# Nanobody substitutions against a PTS EIIB type-1 domain protein

The target is a PTS EIIB type-1 domain-containing protein from Actinomycetales.

Target sequence: MTQAQQIIDALGGSDNITDLEACITRLRSQLVDPALVDEEALSKAGTFGVVTVGKTVQVIVGPSAEKVAEEINKLR

Starting nanobody, numbered sequentially along the chain: EVQLVESGGGVVQPGGSLRLSCAASGFTFSNYDMYWYRQAAGIERELIAYINSAGRSDYVDSVKGRFTISRDNSENTMYLQMNSLRAEDTGLYYCARGDEENPYYVLRDGELSHWGQGTLVTVSS

Predicted complex (target, then binder):
Amino acid sequence: MTQAQQIIDALGGSDNITDLEACITRLRSQLVDPALVDEEALSKAGTFGVVTVGKTVQVIVGPSAEKVAEEINKLR
Amino acid sequence: EVQLVESGGGVVQPGGSLRLSCAASGFTFSNYDMYWYRQAAGIERELIAYINSAGRSDYVDSVKGRFTISRDNSENTMYLQMNSLRAEDTGLYYCARGDEENPYYVLRDGELSHWGQGTLVTVSS
Repeated sequence: MTQAQQIIDALGGSDNITDLEACITRLRSQLVDPALVDEEALSKAGTFGVVTVGKTVQVIVGPSAEKVAEEINKLR
Repeated sequence: EVQLVESGGGVVQPGGSLRLSCAASGFTFSNYDMYWYRQAAGIERELIAYINSAGRSDYVDSVKGRFTISRDNSENTMYLQMNSLRAEDTGLYYCARGDEENPYYVLRDGELSHWGQGTLVTVSS
């Protein structure tokens, strides 16, 4: 399973993600239900942390954020 | 006032090594994520290495295994050890600071606001 798919699953699946883009080292996502975020699964996917403000969830993935965002958006 | 000053750039042959330093002042260094960027002539700056406040690091694929980012919070200094240098590593190397101390703050769209002036690395035979 790719890192992109692991992150999709940890964010509650494709249907839970309304938008996702890269910002420096972070994936900035808009989620339907942020309560579906599985922080343990994000950590196991190799992320550095997660920040939640309302329905915006930012996942810190490091310098490959742009590449990871492209992969996620292709799969969802 | 936030200041970031890079040093350690120079001319080196392919396969050689350099160690860059980024001396920081005017803020609580240990609370911030830090970044190395580089810029080759005619190209946009690219992020190449990241180190969070806890010292965890990661790299873009093109430098992974050759470059090592580190920090010494007691000296307010970040480093980039560059080994196995290649001609394509030639460029101006910048350190940058994250915009916020707190990891739950939303970053501004696509740009950091605190940069050094850069140190030049030239890899040529």

All structures and outcomes here are computed predictions, and none has been confirmed by experiment.

Step 1. Asp109→Ser removes a negative charge from the binder's CDR3. The starting design has no reliable placement on the target, so the aspartate has no contacts to assign. The predicted effect on binding is favorable. The binder now settles into position, with Ser109 grazing target Cys23 and Ile24, though such light contact does not explain the gain. This variant becomes the template, the best design so far and the basis for comparison.

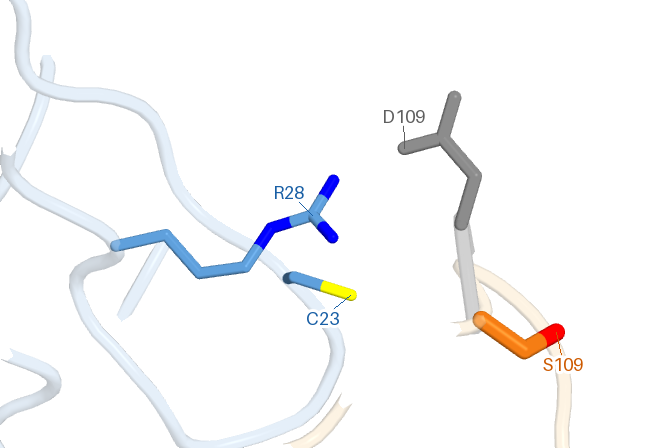
Asp109→Ser near target Cys23 and Arg28, with the old side chain gray, the new one orange and target residues blue. The close-ups each come from a single predicted structure, whose polar contacts are dashed; the text follows the consensus of the predictions, so the two can differ.

Step 2. Leu107→Phe enlarges a CDR3 residue that rests against target Cys23, Ile24 and Arg26 and makes a backbone hydrogen bond to target Gln58. The bottom line is poorer predicted binding. The variant has no dependable pose, perhaps because a rigid ring fits this spot less well than leucine's branched tip.

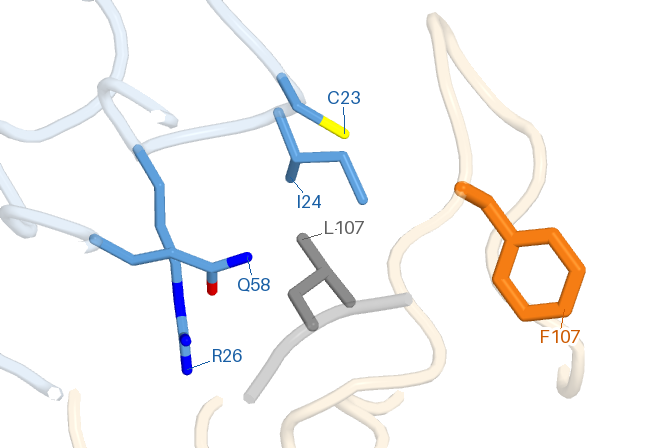
Leu107→Phe overlaid on the template's pose, with target Cys23, Ile24, Arg26 and Gln58.

Step 3. Leu107→Tyr puts a hydroxyl-bearing ring where the same leucine meets target Cys23, Ile24 and Arg26. With tyrosine in place, predicted binding falls sharply. Again the binder cannot be placed with confidence. The ring may crowd the site, and its hydroxyl would be costly to bury without a partner.

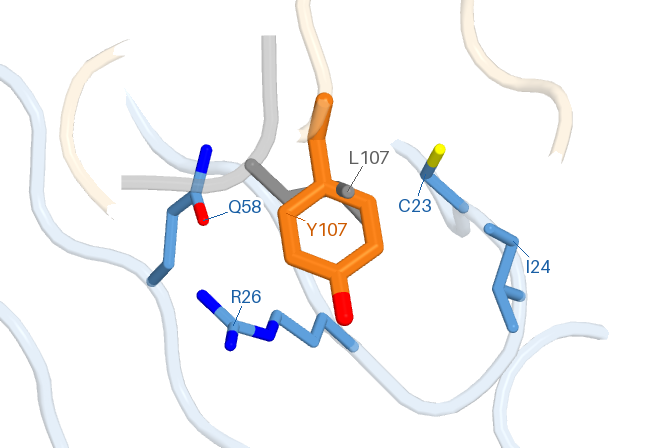
Leu107→Tyr superimposed on the template's pose, beside target Cys23, Ile24, Arg26 and Gln58.

Step 4. Asn52→Trp replaces a small polar CDR2 residue that only brushes target Phe48. Owing to this substitution, the modelled complex weakens greatly. No clear binding arrangement remains. Although an aromatic neighbor is available, there is probably too little room for an indole ring.

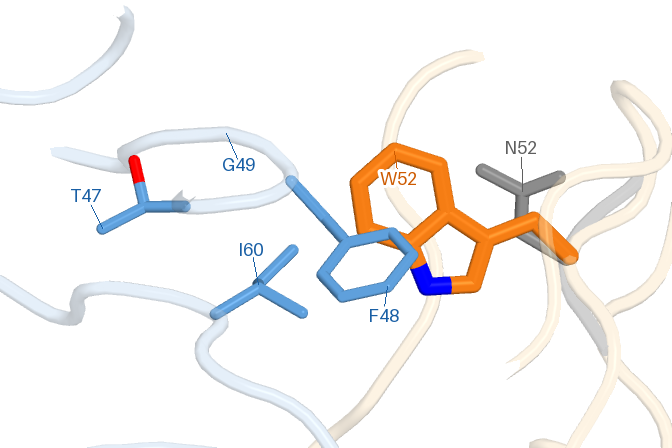
Asn52→Trp laid onto the template's pose, with target Thr47, Phe48, Gly49 and Ile60.

Step 5. Leu107→Asp brings a negative charge to the CDR3 position lying against target Cys23, Ile24 and Arg26. With it, the binder is expected to bind far less tightly. Its placement becomes uncertain, suggesting that any attraction to target Arg26 cannot repay the loss of nonpolar packing. The template keeps Leu107.

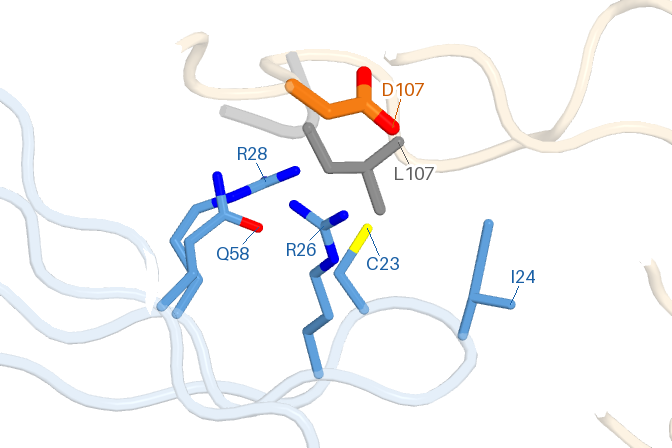
Leu107→Asp among target Cys23, Ile24, Arg26, Arg28 and Gln58.

Step 6. Arg56→Trp changes a CDR2 residue that hydrogen-bonds to the backbone of target Gly46 and Thr47 and leans on target Phe48. The predicted effect is strongly detrimental. No trustworthy pose emerges. Tryptophan could in principle stack on phenylalanine, but likely cannot reproduce arginine's flexible reach and multiple hydrogen-bond donors.

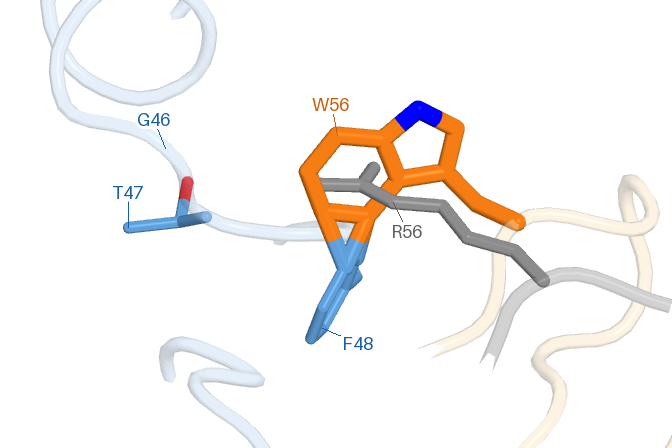
Arg56→Trp beside target Gly46, Thr47 and Phe48.

Step 7. Arg56→Asn in CDR2 comes with Gly110→Ile and Leu112→Met in CDR3. In the template, Arg56 engages target Gly46, Thr47 and Phe48, Gly110 skims target Cys23 and Ile24, and Leu112 sits against that same isoleucine. The bottom line on the trio is much poorer predicted binding. The binder loses its defined position. Asparagine may be too short to reach the target loop, but this step cannot separate the three effects.

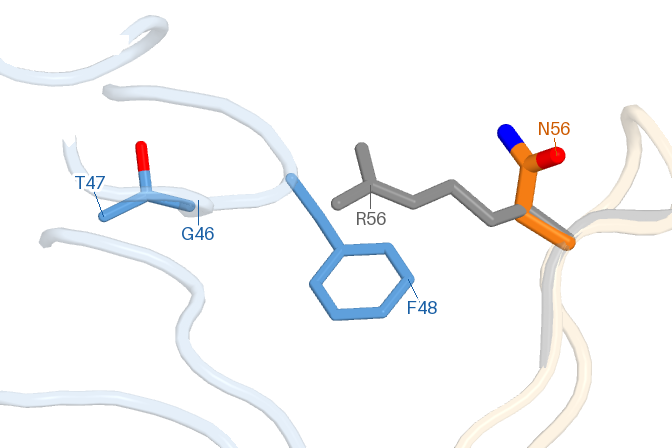
Arg56→Asn overlaid on the template's pose, with target Gly46, Thr47 and Phe48.

Step 8. Tyr105→Leu, Val106→Ile and Leu107→Pro rewrite a stretch of CDR3. Tyr105 lies against target Arg26 and bonds to it through the backbone, Val106 contacts target Val53, and Leu107 holds target Cys23, Ile24, Arg26 and Gln58. With all three in place, computed binding falls steeply. The pose is unresolved. Proline lacks an amide hydrogen and restricts the chain, so it may disrupt backbone bonding here, though the other substitutions could contribute.

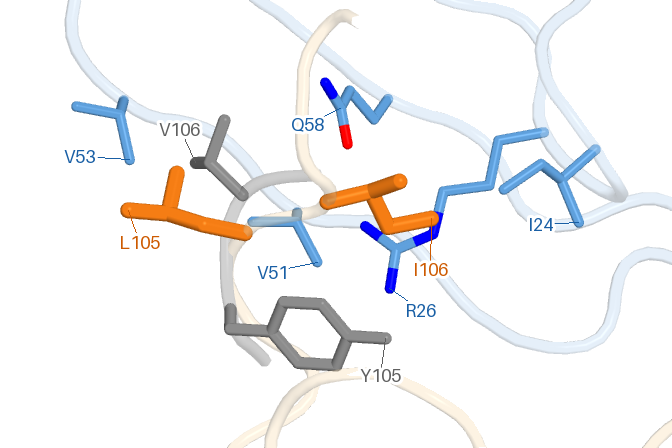
Val106→Ile and Tyr105→Leu laid onto the template's pose, with target Ile24, Arg26, Val51, Val53 and Gln58.

Step 9. Glu111→Phe exchanges an acidic CDR3 residue, in faint contact with target Ile24, for an aromatic one. Owing to the exchange, the predicted complex weakens markedly. It has no reliable geometry, and the old contact is too slight to explain why. A hydrophobic ring here might alter how the loop folds.

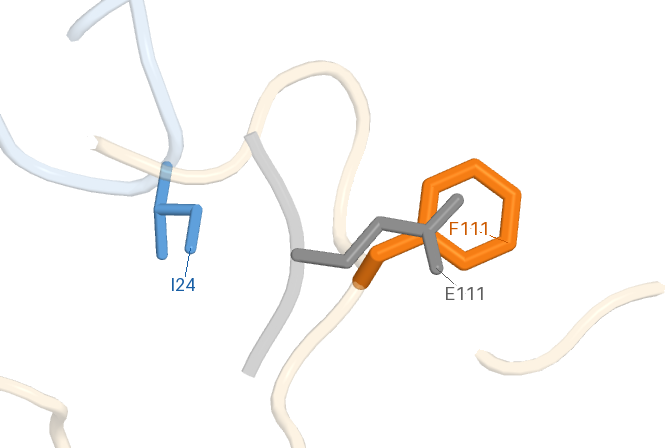
Glu111→Phe next to target Ile24.

Step 10. Gly110→Ile, now alone, adds a branched side chain where glycine lightly touches target Cys23 and Ile24. The binder is expected to bind much less tightly. It finds no settled position, so this substitution is damaging even without its companions from step 7. A bulky nonpolar group that branches close to the backbone may strain this part of CDR3.

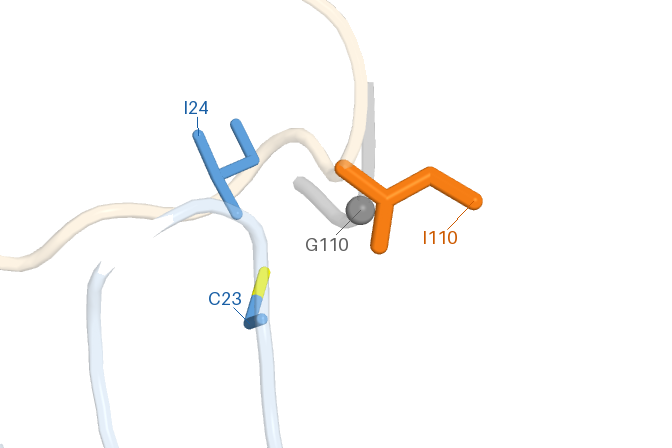
Gly110→Ile near target Cys23 and Ile24.

Step 11. Tyr59→Phe removes the hydroxyl from a CDR2 residue that just reaches target Pro63 and Ser64. The computed effect on binding is favorable. Phe59 keeps the same marginal contacts, while binder Arg108 in CDR3 gains a backbone hydrogen bond to target Arg28. The benefit may therefore be indirect, through a small change in how the binder sits. Phe59 joins the template.

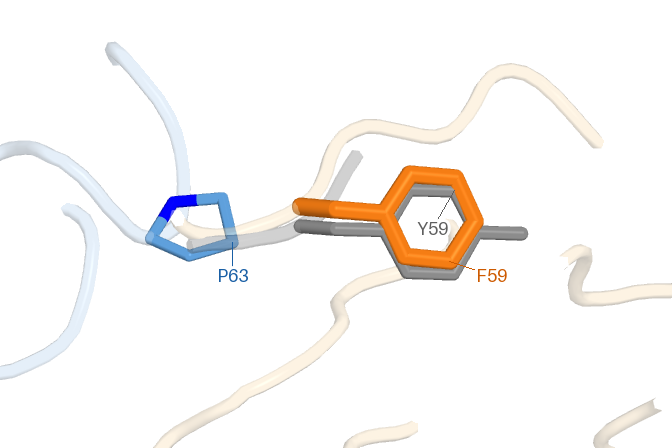
Tyr59→Phe beside target Pro63.

Step 12. Gly98→Asp, Val106→Leu and Ser109→Asp change CDR3 together. Gly98 has no consistent target contact, Val106 rests on target Val53 and Gln58, and Ser109 brushes target Cys23, Ile24 and Arg28. The bottom line is improved predicted binding, and all three enter the template. Leu106 adds target Thr56 to valine's contacts, Asp98 still has no steady partner, and Asp109 grazes target Cys23 and Arg28. Leucine's longer reach is a plausible cause, but it is not tested alone. The return of Asp109 shows that serine is not required in this setting.

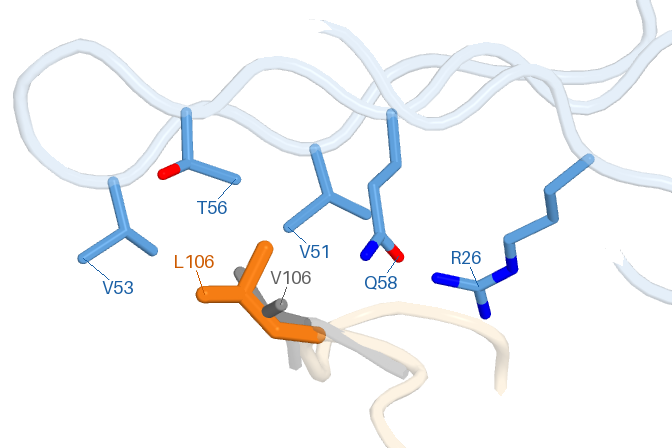
Val106→Leu with target Arg26, Val51, Val53, Thr56 and Gln58.

Step 13. Tyr50→Ile replaces a CDR2 ring nestled against target Thr25, Phe48, Ile60 and Pro63. With isoleucine in place, predicted binding drops a long way. The binder no longer docks convincingly. Hydrophobicity alone seems insufficient, as spanning this largely nonpolar patch probably takes a broad, flat side chain.

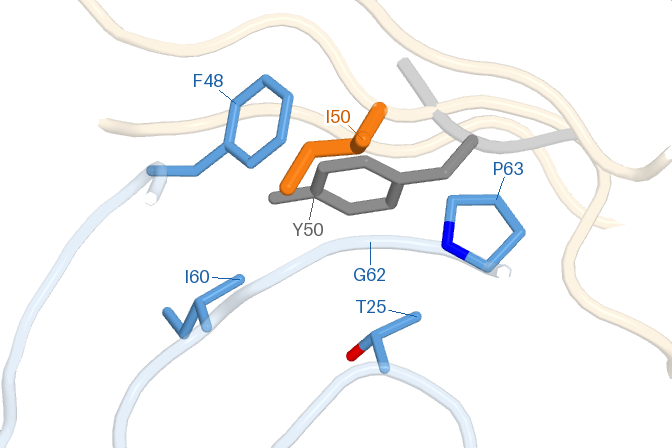
Tyr50→Ile among target Thr25, Phe48, Ile60, Gly62 and Pro63.

Step 14. Gly110→Asn places a small amide at the CDR3 position that skims target Cys23 and Ile24. Owing to this substitution, the modelled complex strengthens. Asn110 hydrogen-bonds to target Arg28, and binder Asp109 gains a backbone hydrogen bond to the same arginine. These bonds likely account for the gain. Unlike isoleucine, asparagine also tolerates many of the backbone shapes that glycine adopts. The template takes on Asn110.

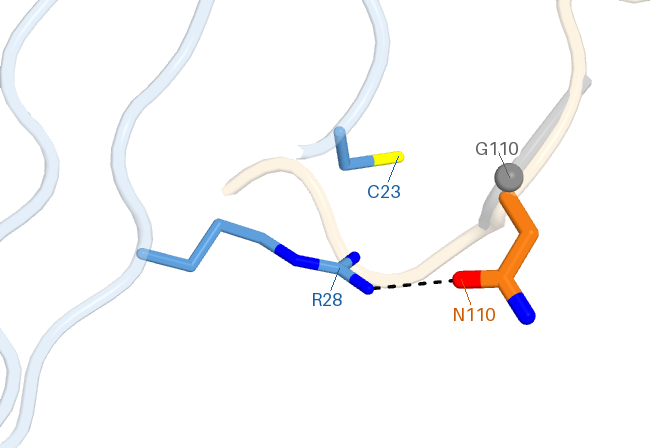
Gly110→Asn near target Cys23 and Arg28.

Step 15. Leu106→Phe enlarges the CDR3 side chain lying across target Val53, Thr56 and Gln58. With it, the binder is expected to bind far less tightly. Phe106 retains those contacts and adds target Val51, but binder Pro103 loses its packing against target Ile60, and binder Asp109 loses its backbone bond to target Arg28. The ring appears to gain local contact at the cost of displacing the loop on either side.

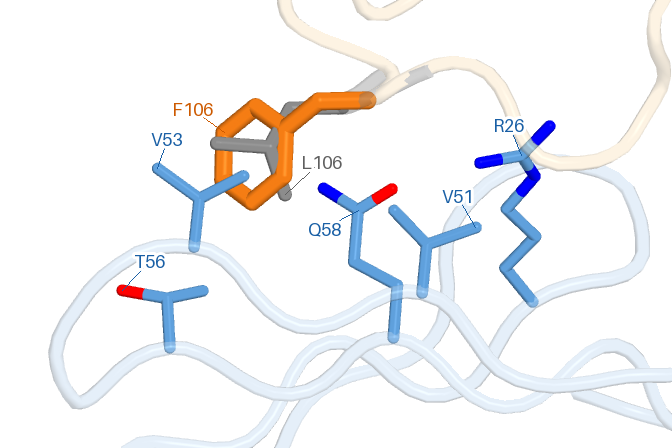
Leu106→Phe with target Arg26, Val51, Val53, Thr56 and Gln58.

Step 16. Asp58→Lys reverses the charge of a CDR2 residue set against target Phe48 and Pro63. The predicted effect is severely detrimental. The variant cannot be positioned reliably. Asp58 has no salt bridge with the target to lose, so the cause is unclear. Lysine's length, or its positive charge near binder Arg56, may be responsible.

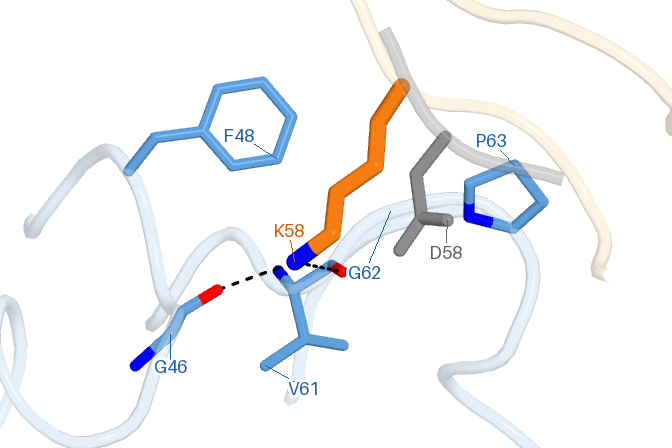
Asp58→Lys among target Gly46, Phe48, Val61, Gly62 and Pro63.

Step 17. Arg56→Thr shortens the CDR2 side chain that bonds to the backbone of target Gly46 and Thr47 and rests on target Phe48. The bottom line is poorer computed binding, and the template keeps arginine. The threonine still meets Phe48 but makes neither hydrogen bond, which suggests that those bonds are an important part of arginine's contribution.

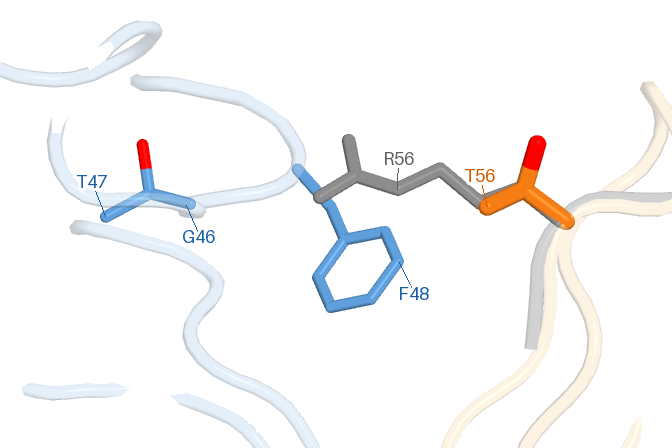
Arg56→Thr beside target Gly46, Thr47 and Phe48.

The best design overall is the template from step 14, which differs from the start by Tyr59→Phe, Gly98→Asp, Val106→Leu and Gly110→Asn. Its interface is modelled with confidence, and its predicted binding is far better than the starting nanobody's.

Final sequence: EVQLVESGGGVVQPGGSLRLSCAASGFTFSNYDMYWYRQAAGIERELIAYINSAGRSDFVDSVKGRFTISRDNSENTMYLQMNSLRAEDTGLYYCARDDEENPYYLLRDNELSHWGQGTLVTVSS

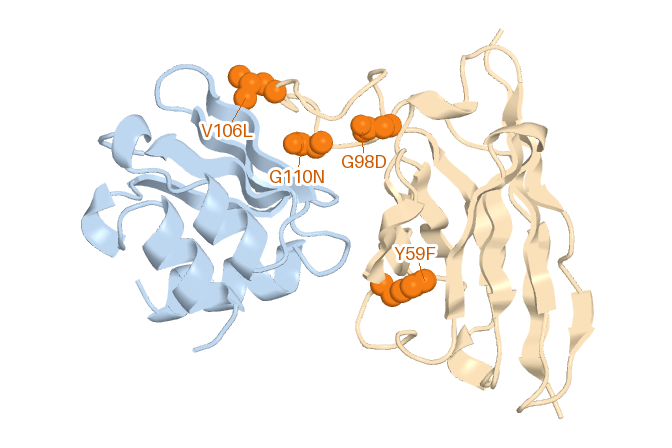
The whole final complex, with the target pale blue, the binder pale orange and side chains that differ from the start as orange spheres.

Against this target, the predictions favor a CDR3 that combines backbone hydrogen bonds with medium-sized aliphatic side chains. Binder Pro103 and Tyr105 make backbone bonds to target Arg26, and binder residues 107 to 109 do so to target Arg28, which a small polar asparagine at binder position 110 also engages. Leucine is preferred at binder position 107, against target Cys23, Ile24 and Arg26, and suits position 106, over target Val53, Thr56 and Gln58.

In CDR2, they favor a broad aromatic Tyr50 on the patch around target Phe48 and Pro63, a short acidic Asp58 alongside it, and a long Arg56 that reaches the backbone of target Gly46 and Thr47. Phenylalanine is preferred to tyrosine at binder position 59. Binder Tyr35, Leu47 and Leu112 cover target Ile24, binder Val60 meets target Pro63, and binder Asp61 forms a salt bridge with target Lys67, although none of these five is tested alone.

The binder changes to avoid, by these predictions, are aromatic rings at 52, 106, 107 and 111, aspartate at 107, isoleucine at 50 or 110, lysine at 58, and loss of Arg56. Extra hydrophobic bulk appears to be a poor trade when it disturbs the hydrogen bonds that hold the loops on the target.